# Mutating a minibinder against a PepSY domain-containing protein

The starting design is a 68-residue minibinder with four strands and two helices. It lays its fourth strand alongside a strand of its target, a PepSY domain-containing protein from a Verrucomicrobiota bacterium. All structures and outcomes here are computed predictions, plausible but untested by experiment.

Target sequence: MAKYAPMALLLFCAWSFSNASDKIPISAVPSRVRAAVQYYAPGAQLIDAKVSEDRIYRTVYDCTYLRNVHLGSIKLSSRGQLIDIDESLVIEDVPPAVQATIRKETRQGLIKGIKLDALYGRAVYRVKSYFGNSTRIEISLTITPSGRVVARKISRGLLIFGYNLPTFPRKAQLTDAPNPRLV

Starting binder: MRSFELKSGDLRLLFDPERGIATMVKGNDIWIINVDESAEDYFDELEAKMSEEDKRAFRRLRRFLRSQ

In silico complex, binder last:
């Protein structure tokens, strides 16, 4: 018994980690990791799972899931800490508070994409859109699940050519006072 | 609380303490960032993509905000 237990243990450990970049059965995904998947992506059905070793997080589970008709991926530590998430969404799939924020901040402009993403272990929604009726002014948003704007980025921002930067209201003066040279 | 403004090349950094908003202007782009519990993570993400010159200036803003 003792003669082979250390070697068998080493082989199992080596098999688990040396081949850990490879697929594992969905049933082998720990319950804590599966619970975290449901927390970050409610209704997700896992369709693929891989395990690997990371210097910071140690054991990491990289899972692919199907949620409604969307494919997504999520990377979690064995403790269920969010490392990364990536799922393309349509506006109807985001929480109502986030939907309201998107429509307001973009002035109901044409949405180019909505993505569930991670910001250093926090789930966020990232949005790319045109602003209002424009096809030239683009806005990118980072929004919390509660609908709070973390940041706005305005691309092609001719607003800075001779435009005084205003006192910046949180409702984005850029949404209320577009660049005169663009409009 | 105190405001902040710095120009470094074509980078302009501002902080409006009344609204709690940090603004970065670089070329044709403007970032408008709410300085709250999420800001440090977003600042880390921005800084990671900056040139070394821009990083130095941006770190001055971050040190200022932390001293508030």
């Amino acid at each position: 018994m003792a003669k082979y237990a250390p070697m068998a243990l080493l082989l199992f450990c080596a098999w688990s980690f040396s081949n850990a970049s490879d697929k594992i059965p969905i049933s082998a995904v720990p319950s804590r990791v599966r619970a975290a998947v449901q927390y970050y992506a409610p209704g997700a059905q896992l369709i693929d799972a891989k395990v690997s070793e990371d210097r910071i997080y140690r054991t990491v589970y990289d899972c692919t899931y199907l949620r409604n008709v969307h494919l997504g991926s999520i990377k979690l530590s064995s403790r269920g800490q969010l490392i990364d998430i990536d799922e393309s969404l349509v506006i109807e799939d985001v929480p109502p508070a986030v939907q309201a924020t998107i429509r307001k901040e973009t002035r109901q402009g044409l949405i180019k994409g909505i993505k569930l993403d991670a910001l250093y272990g926090r789930a966020v929604y990232r949005v790319k859109s045109y602003f209002g009726n424009s096809t030239r002014i683009e806005i990118s948003l980072t929004i919390t699940p509660s609908g709070r704007v973390v940041a706005r980025k305005i691309s092609r921002g001719l607003l800075i050519f001779g435009y005084n930067l205003p006192t910046f209201p949180r409702k984005a003066q850029l949404t209320d006072a577009p660049n005169p040279r663009l409009v | 609380m105190r405001s902040f403004e710095l120009k470094s090349g074509d980078l302009r950094l501002l902080f409006d303490p009344e609204r709690g908003i940090a603004t970065m202007v670089k070329g044709n782009d403007i970032w408008i960032i709410n300085v709250d519990e999420s800001a440090e993570d977003y600042f880390d993400e921005l800084e990671a993509k900056m040139s070394e010159e821009d990083k130095r200036a941006f770190r001055r803003l971050r040190r200022f905000l932390r001293s508030q």

Binder residues Ile30, Ile32 and Asn34 form backbone hydrogen bonds with target residues Ile154, Arg152 and Val150, respectively. The binder's first helix rests against the target's Leu119 and Tyr120, while its Asp36, Asp41 and Glu45 form salt bridges with target Arg148, Arg122 and Arg126.

Each round mutates the best binder so far, called the reference, and is compared with it.

## Round 1: serine in place of Asp44

What does removing a negative charge from the first helix do?

Predicted affinity is higher, and this variant becomes the reference. Serine lies against target Tyr120 just as aspartate does, while the binder shifts and its Tyr42 loses contact with target Leu119. A small, neutral side chain may suit the aromatic neighbour better, but the contacts do not establish why.

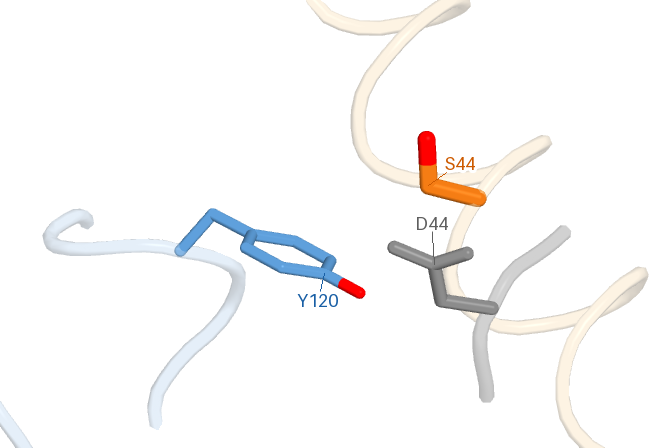
Serine (orange) in place of Asp44 (gray), with target Tyr120 (blue). Throughout, dashed lines are the polar contacts of just the one model drawn; the text goes by what most predictions agree on, which may be fewer bonds.

## Round 2: isoleucine in place of Arg12

How does a branched hydrophobic residue fare here on the second strand?

The mutation is predicted to be tolerated, without displacing the reference. Arginine only grazes target Phe168, and isoleucine finds no lasting contact as the binder shifts, so there seems little to lose.

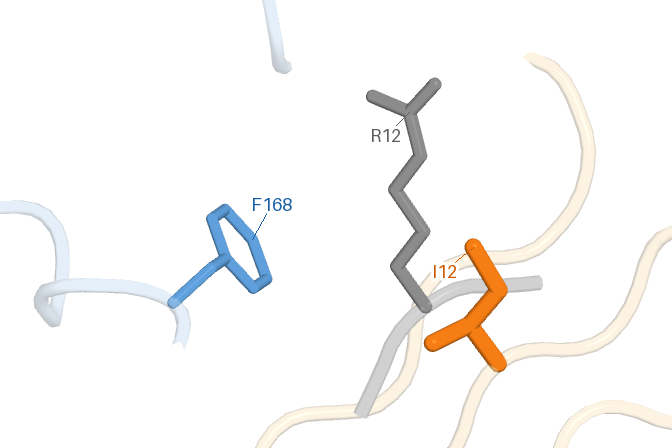
Isoleucine in place of Arg12, with target Phe168.

## Round 3: glutamate in place of Arg2, arginine of Ser3, phenylalanine of Ile33 and aspartate of Ser44

What follows from changing the opening loop, fourth strand and first helix together?

Predicted affinity is far lower, and the variant cannot be placed reliably on the target. In the reference, Arg2 and Ser3 have no stable target partners, whereas Ile33 rests on target Ala151. Phenylalanine may crowd that spot, and Asp44 reverses the earlier gain beside target Tyr120, but the damage cannot be apportioned.

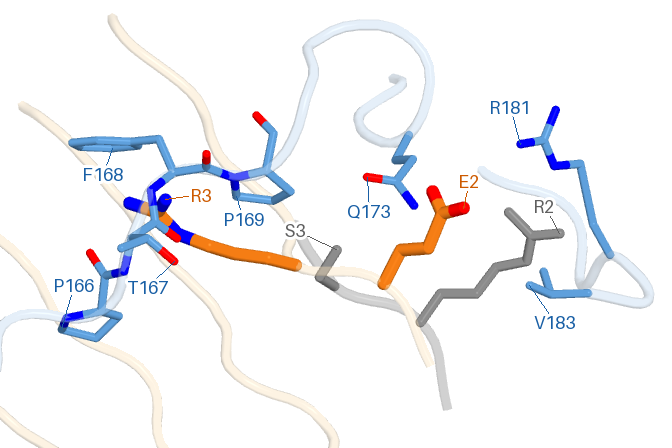
Glutamate in place of Arg2 and arginine in place of Ser3, overlaid on the reference pose, with target residues including Pro166, Phe168 and Arg181.

## Round 4: alanine in place of Asp41, histidine of Ser44, alanine of Phe64 and proline of Ser67

How does the binder respond to mutations in both helices?

The set is predicted to be severely damaging. Positions 41 and 44 keep their packing partners in a shifted pose, but Ala41 cannot form the salt bridge to target Arg122. Positions 64 and 67 make no lasting target contact before or after, although losing a large side chain and adding proline could unsettle the second helix. Any of these may contribute.

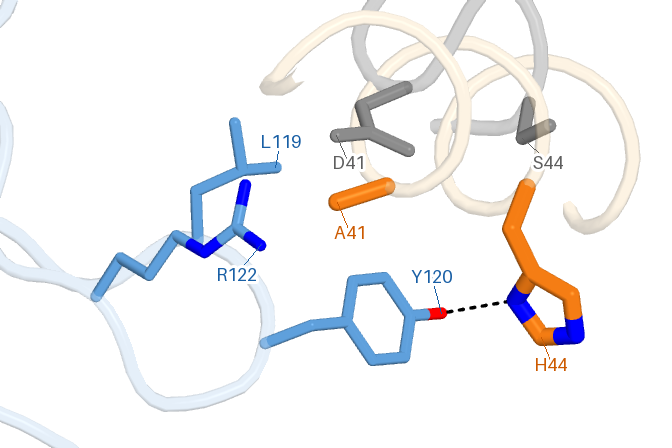
Alanine in place of Asp41 and histidine in place of Ser44, with target Leu119, Tyr120 and Arg122.

## Round 5: methionine in place of Leu14

Does a more flexible hydrophobic side chain on the second strand matter?

Predicted affinity is about the same, so the reference stands. Leucine sits against target Pro166 and Phe168, whereas methionine holds neither once the binder moves. That packing appears dispensable.

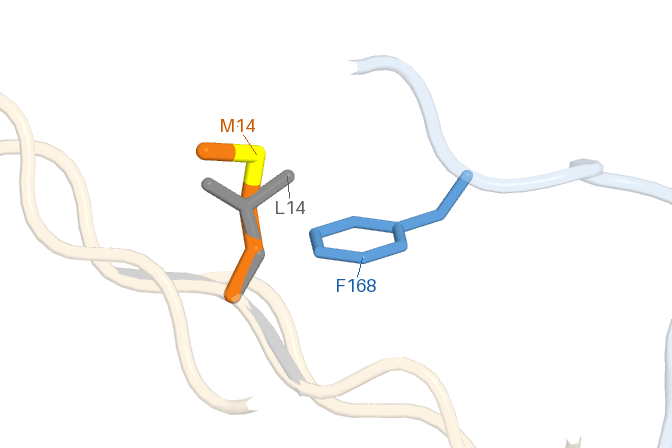
Methionine in place of Leu14, with target Phe168 and the old binder overlaid on the new pose.

## Round 6: tyrosines in place of Arg2 and Glu5, leucine of Arg19 and valine of Asp41

What happens when four charged residues become neutral?

Predicted affinity is much lower, and no dependable binding arrangement emerges. In the reference, loop residues Arg2 and Arg19 lack steady contacts, Glu5 brushes target Phe168, and Asp41 pairs with target Arg122. Losing that salt bridge is a plausible cause, as in round 4, but neither round isolates it.

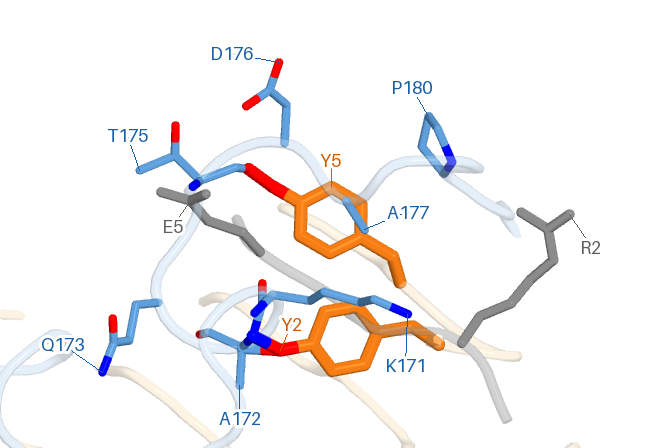
Tyrosines in place of Arg2 and Glu5, with target residues including Lys171, Gln173 and Pro180.

## Round 7: tyrosine in place of Asn34

How does an aromatic ring do on the strand that pairs with the target?

It is predicted to be damaging. The backbone bond to target Val150 survives, but asparagine's side-chain hydrogen bond to the backbone of target Val149 disappears. Tyrosine leans on target Val149 and Arg152 and hydrogen bonds to the latter, which apparently falls short of compensating.

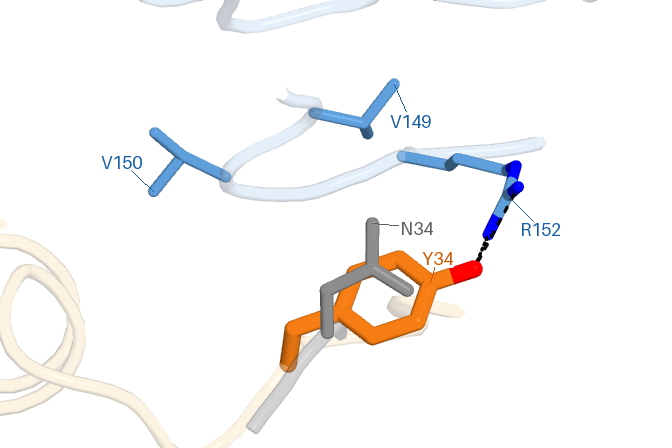
Tyrosine in place of Asn34, with target Val149, Val150 and Arg152.

## Round 8: asparagine in place of Arg60

What comes of removing a positive charge from the second helix?

Predicted affinity hardly changes, and the reference is kept. The binder shifts, but neither residue engages the target steadily, which fits the neutral result.

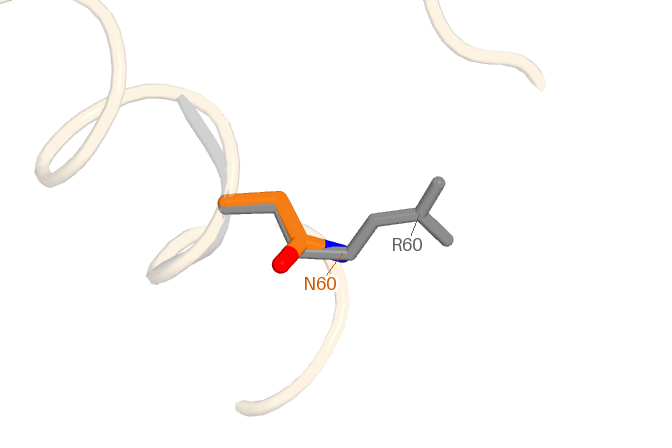
Asparagine in place of Arg60, with the old binder overlaid on the new pose and no target residue near enough to draw.

## Round 9: valine in place of Asn34

What about valine, a common strand residue, at this fourth-strand position?

Predicted affinity is far lower. Like tyrosine, valine keeps the backbone bond to target Val150 and loses the hydrogen bond to target Val149, but it adds nothing in return. Together, the two mutations suggest that asparagine's amide matters, and that tyrosine's new contacts soften its loss.

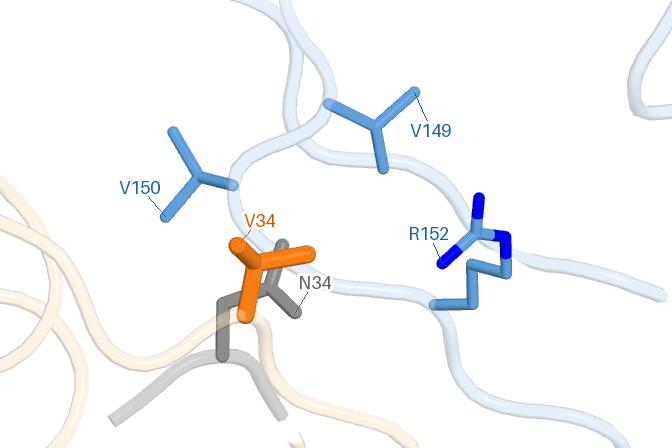
Valine in place of Asn34, with target Val149, Val150 and Arg152.

## Round 10: phenylalanine in place of Leu13

What is the effect of extra bulk on the second strand?

The variant has lower predicted affinity. Neither side chain touches the target consistently, so the contacts offer no explanation. The ring might disturb the binder's own packing, which could account for its shifted pose.

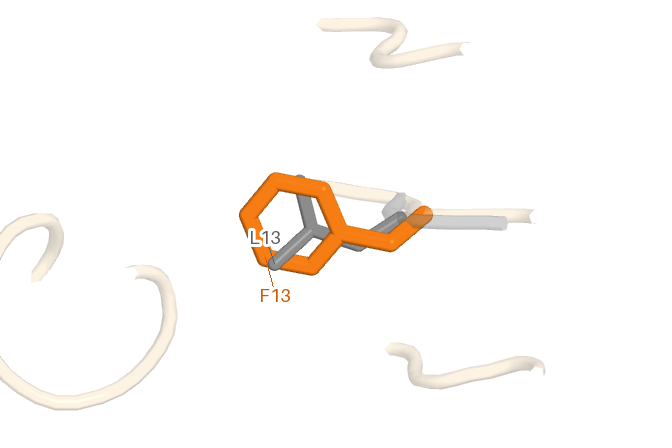
Phenylalanine in place of Leu13, with the old binder overlaid on the new pose and no target residue near enough to draw.

## Round 11: tyrosine in place of Ser38, leucine of Tyr42, arginine of Glu45 and valine of Phe64

How does a reworked first helix fare, with one change in the second?

The combination is predicted to be highly damaging. Tyr38 spreads across more of the target but lacks serine's hydrogen bond to target Arg148. Leu42 touches target Leu119 instead of Val150 and Ala151. Arg45 gains a salt bridge to target Asp117, yet puts a positive charge beside target Arg126, glutamate's former partner. Position 64 still has no stable contact.

The binder also shifts, losing contacts that include the bridge from its Asp41 to target Arg122. Poorer charge matching may outweigh the new packing, though no single mutation can be blamed.

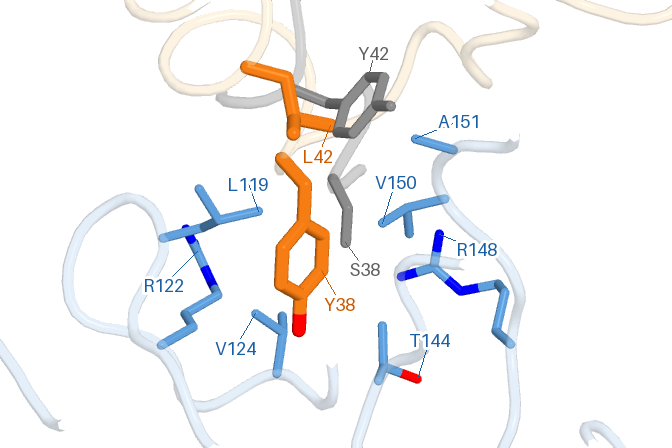
Tyrosine in place of Ser38 and leucine in place of Tyr42, with target residues including Leu119, Arg122, Arg148 and Val150.

## Round 12: leucine in place of Glu5

Does a hydrophobic residue on the first strand change anything?

Leucine is predicted to be tolerated, but is not carried forward. A glancing contact with target Phe168 gives way to packing against target Pro180. In the shifted pose, binder Ile30 and Tyr42 gain packing while binder Arg12 approaches the like-charged target Arg156, effects that may cancel.

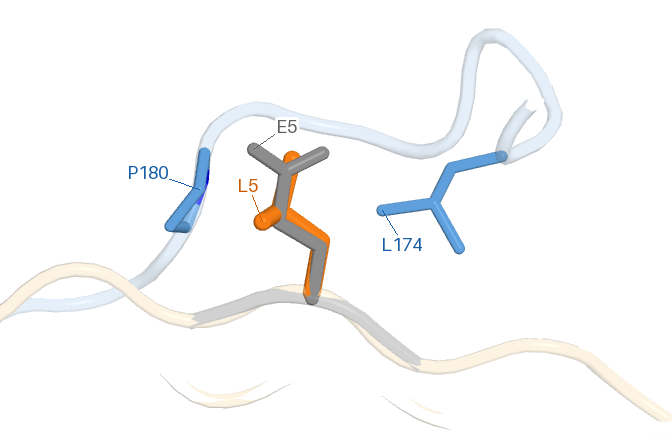
Leucine in place of Glu5, with target Leu174 and Pro180 and the old binder overlaid on the new pose.

## Round 13: aspartates in place of Glu5 and Glu45, phenylalanine of Leu13 and glutamate of Leu14

What results from shortening two acids and replacing two leucines?

Much lower affinity is predicted. Asp45 retains the contact with target Leu119 and the salt bridge to target Arg126. Positions 5 and 14 lose their target contacts, and binder Ser38 slips off target Val150. Since round 5 loses the contacts at position 14 harmlessly, a disturbed fold is a possible explanation: Phe13 is unfavorable alone, and Glu14 puts charge at a formerly hydrophobic site.

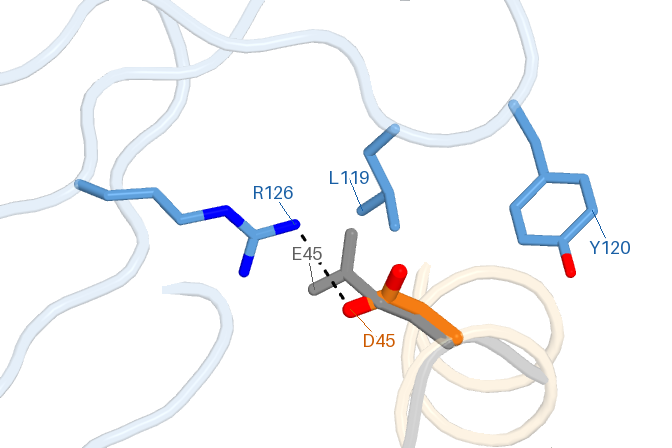
Aspartate in place of Glu45, with target Leu119, Tyr120 and Arg126 and the old binder overlaid on the new pose.

## Round 14: alanine in place of Glu37

What does trimming an acid in the loop before the first helix do?

Predicted affinity stays roughly level, leaving the reference in place. Glutamate forms a salt bridge with target Arg148, whereas alanine merely skims target Arg122. The binder's neighbouring Asp36 also pairs with Arg148 and may cover the loss.

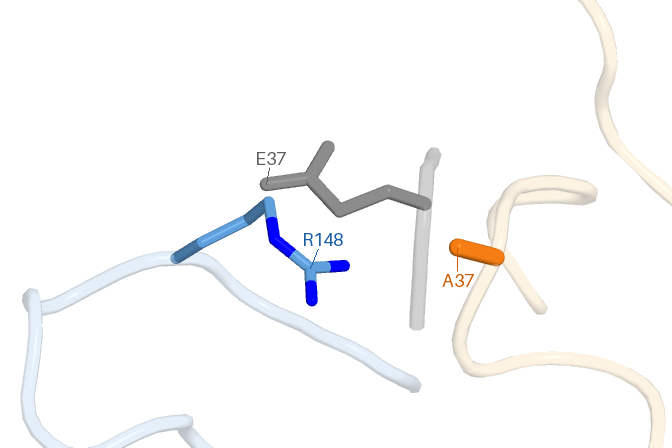
Alanine in place of Glu37, with target Arg148.

## Round 15: glutamate in place of Lys7, valine of Ser8, isoleucine of Val25 and aspartate of Ser38

How do three strand mutations and one in the first helix fare together?

They are predicted to be advantageous, and all four enter the new reference. Where Ser38 hydrogen bonds to target Arg148, Asp38 forms salt bridges with both Arg148 and Arg122 while staying against target Val150. Glu7 just reaches target Arg170, which binder Arg12 also approaches as the pose shifts. Positions 8 and 25 have no steady target partners before or after. Asp38 is the likeliest contributor, but it is never tested alone.

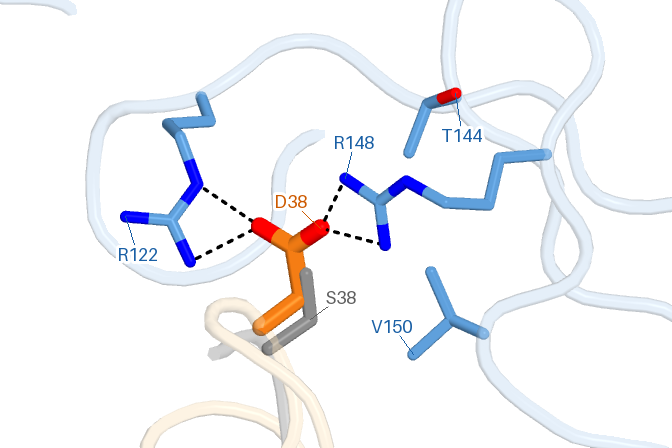
Aspartate in place of Ser38, with target Arg122, Thr144, Arg148 and Val150.

## What the target wants from a binder

The best design comes from round 15 and carries Glu7, Val8, Ile25, Asp38 and Ser44. Its predicted affinity is far higher than the starting design's, and its interface is modelled with confidence.

Final binder: MRSFELEVGDLRLLFDPERGIATMIKGNDIWIINVDEDAEDYFSELEAKMSEEDKRAFRRLRRFLRSQ

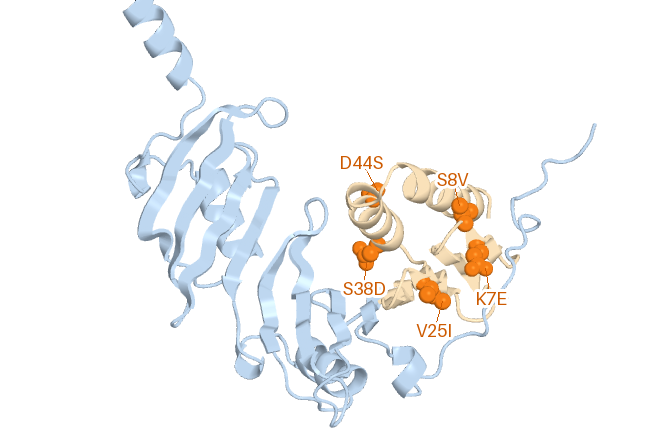
The final complex, with the target pale blue, the binder pale orange and side chains that differ from the start as orange spheres.

The predictions favor a binder that pairs its backbone with the target's strand through positions 30, 32 and 34, with asparagine at 34 to reach the backbone of target Val149. They also favor acidic side chains at binder positions 36, 38, 41 and 45, facing target Arg148, Arg122 and Arg126, although that evidence comes from contacts and combined mutations. Binder Ile33 and Tyr42 supply hydrophobic packing around target Ala151, and serine is preferred to aspartate at position 44, beside target Tyr120.

Binder positions 5, 12, 14, 37 and 60 each tolerate the single mutation tried. The predictions argue against tyrosine or valine at 34, phenylalanine at 13 and, less certainly, removing the negative charge at 41 or reversing it at 45.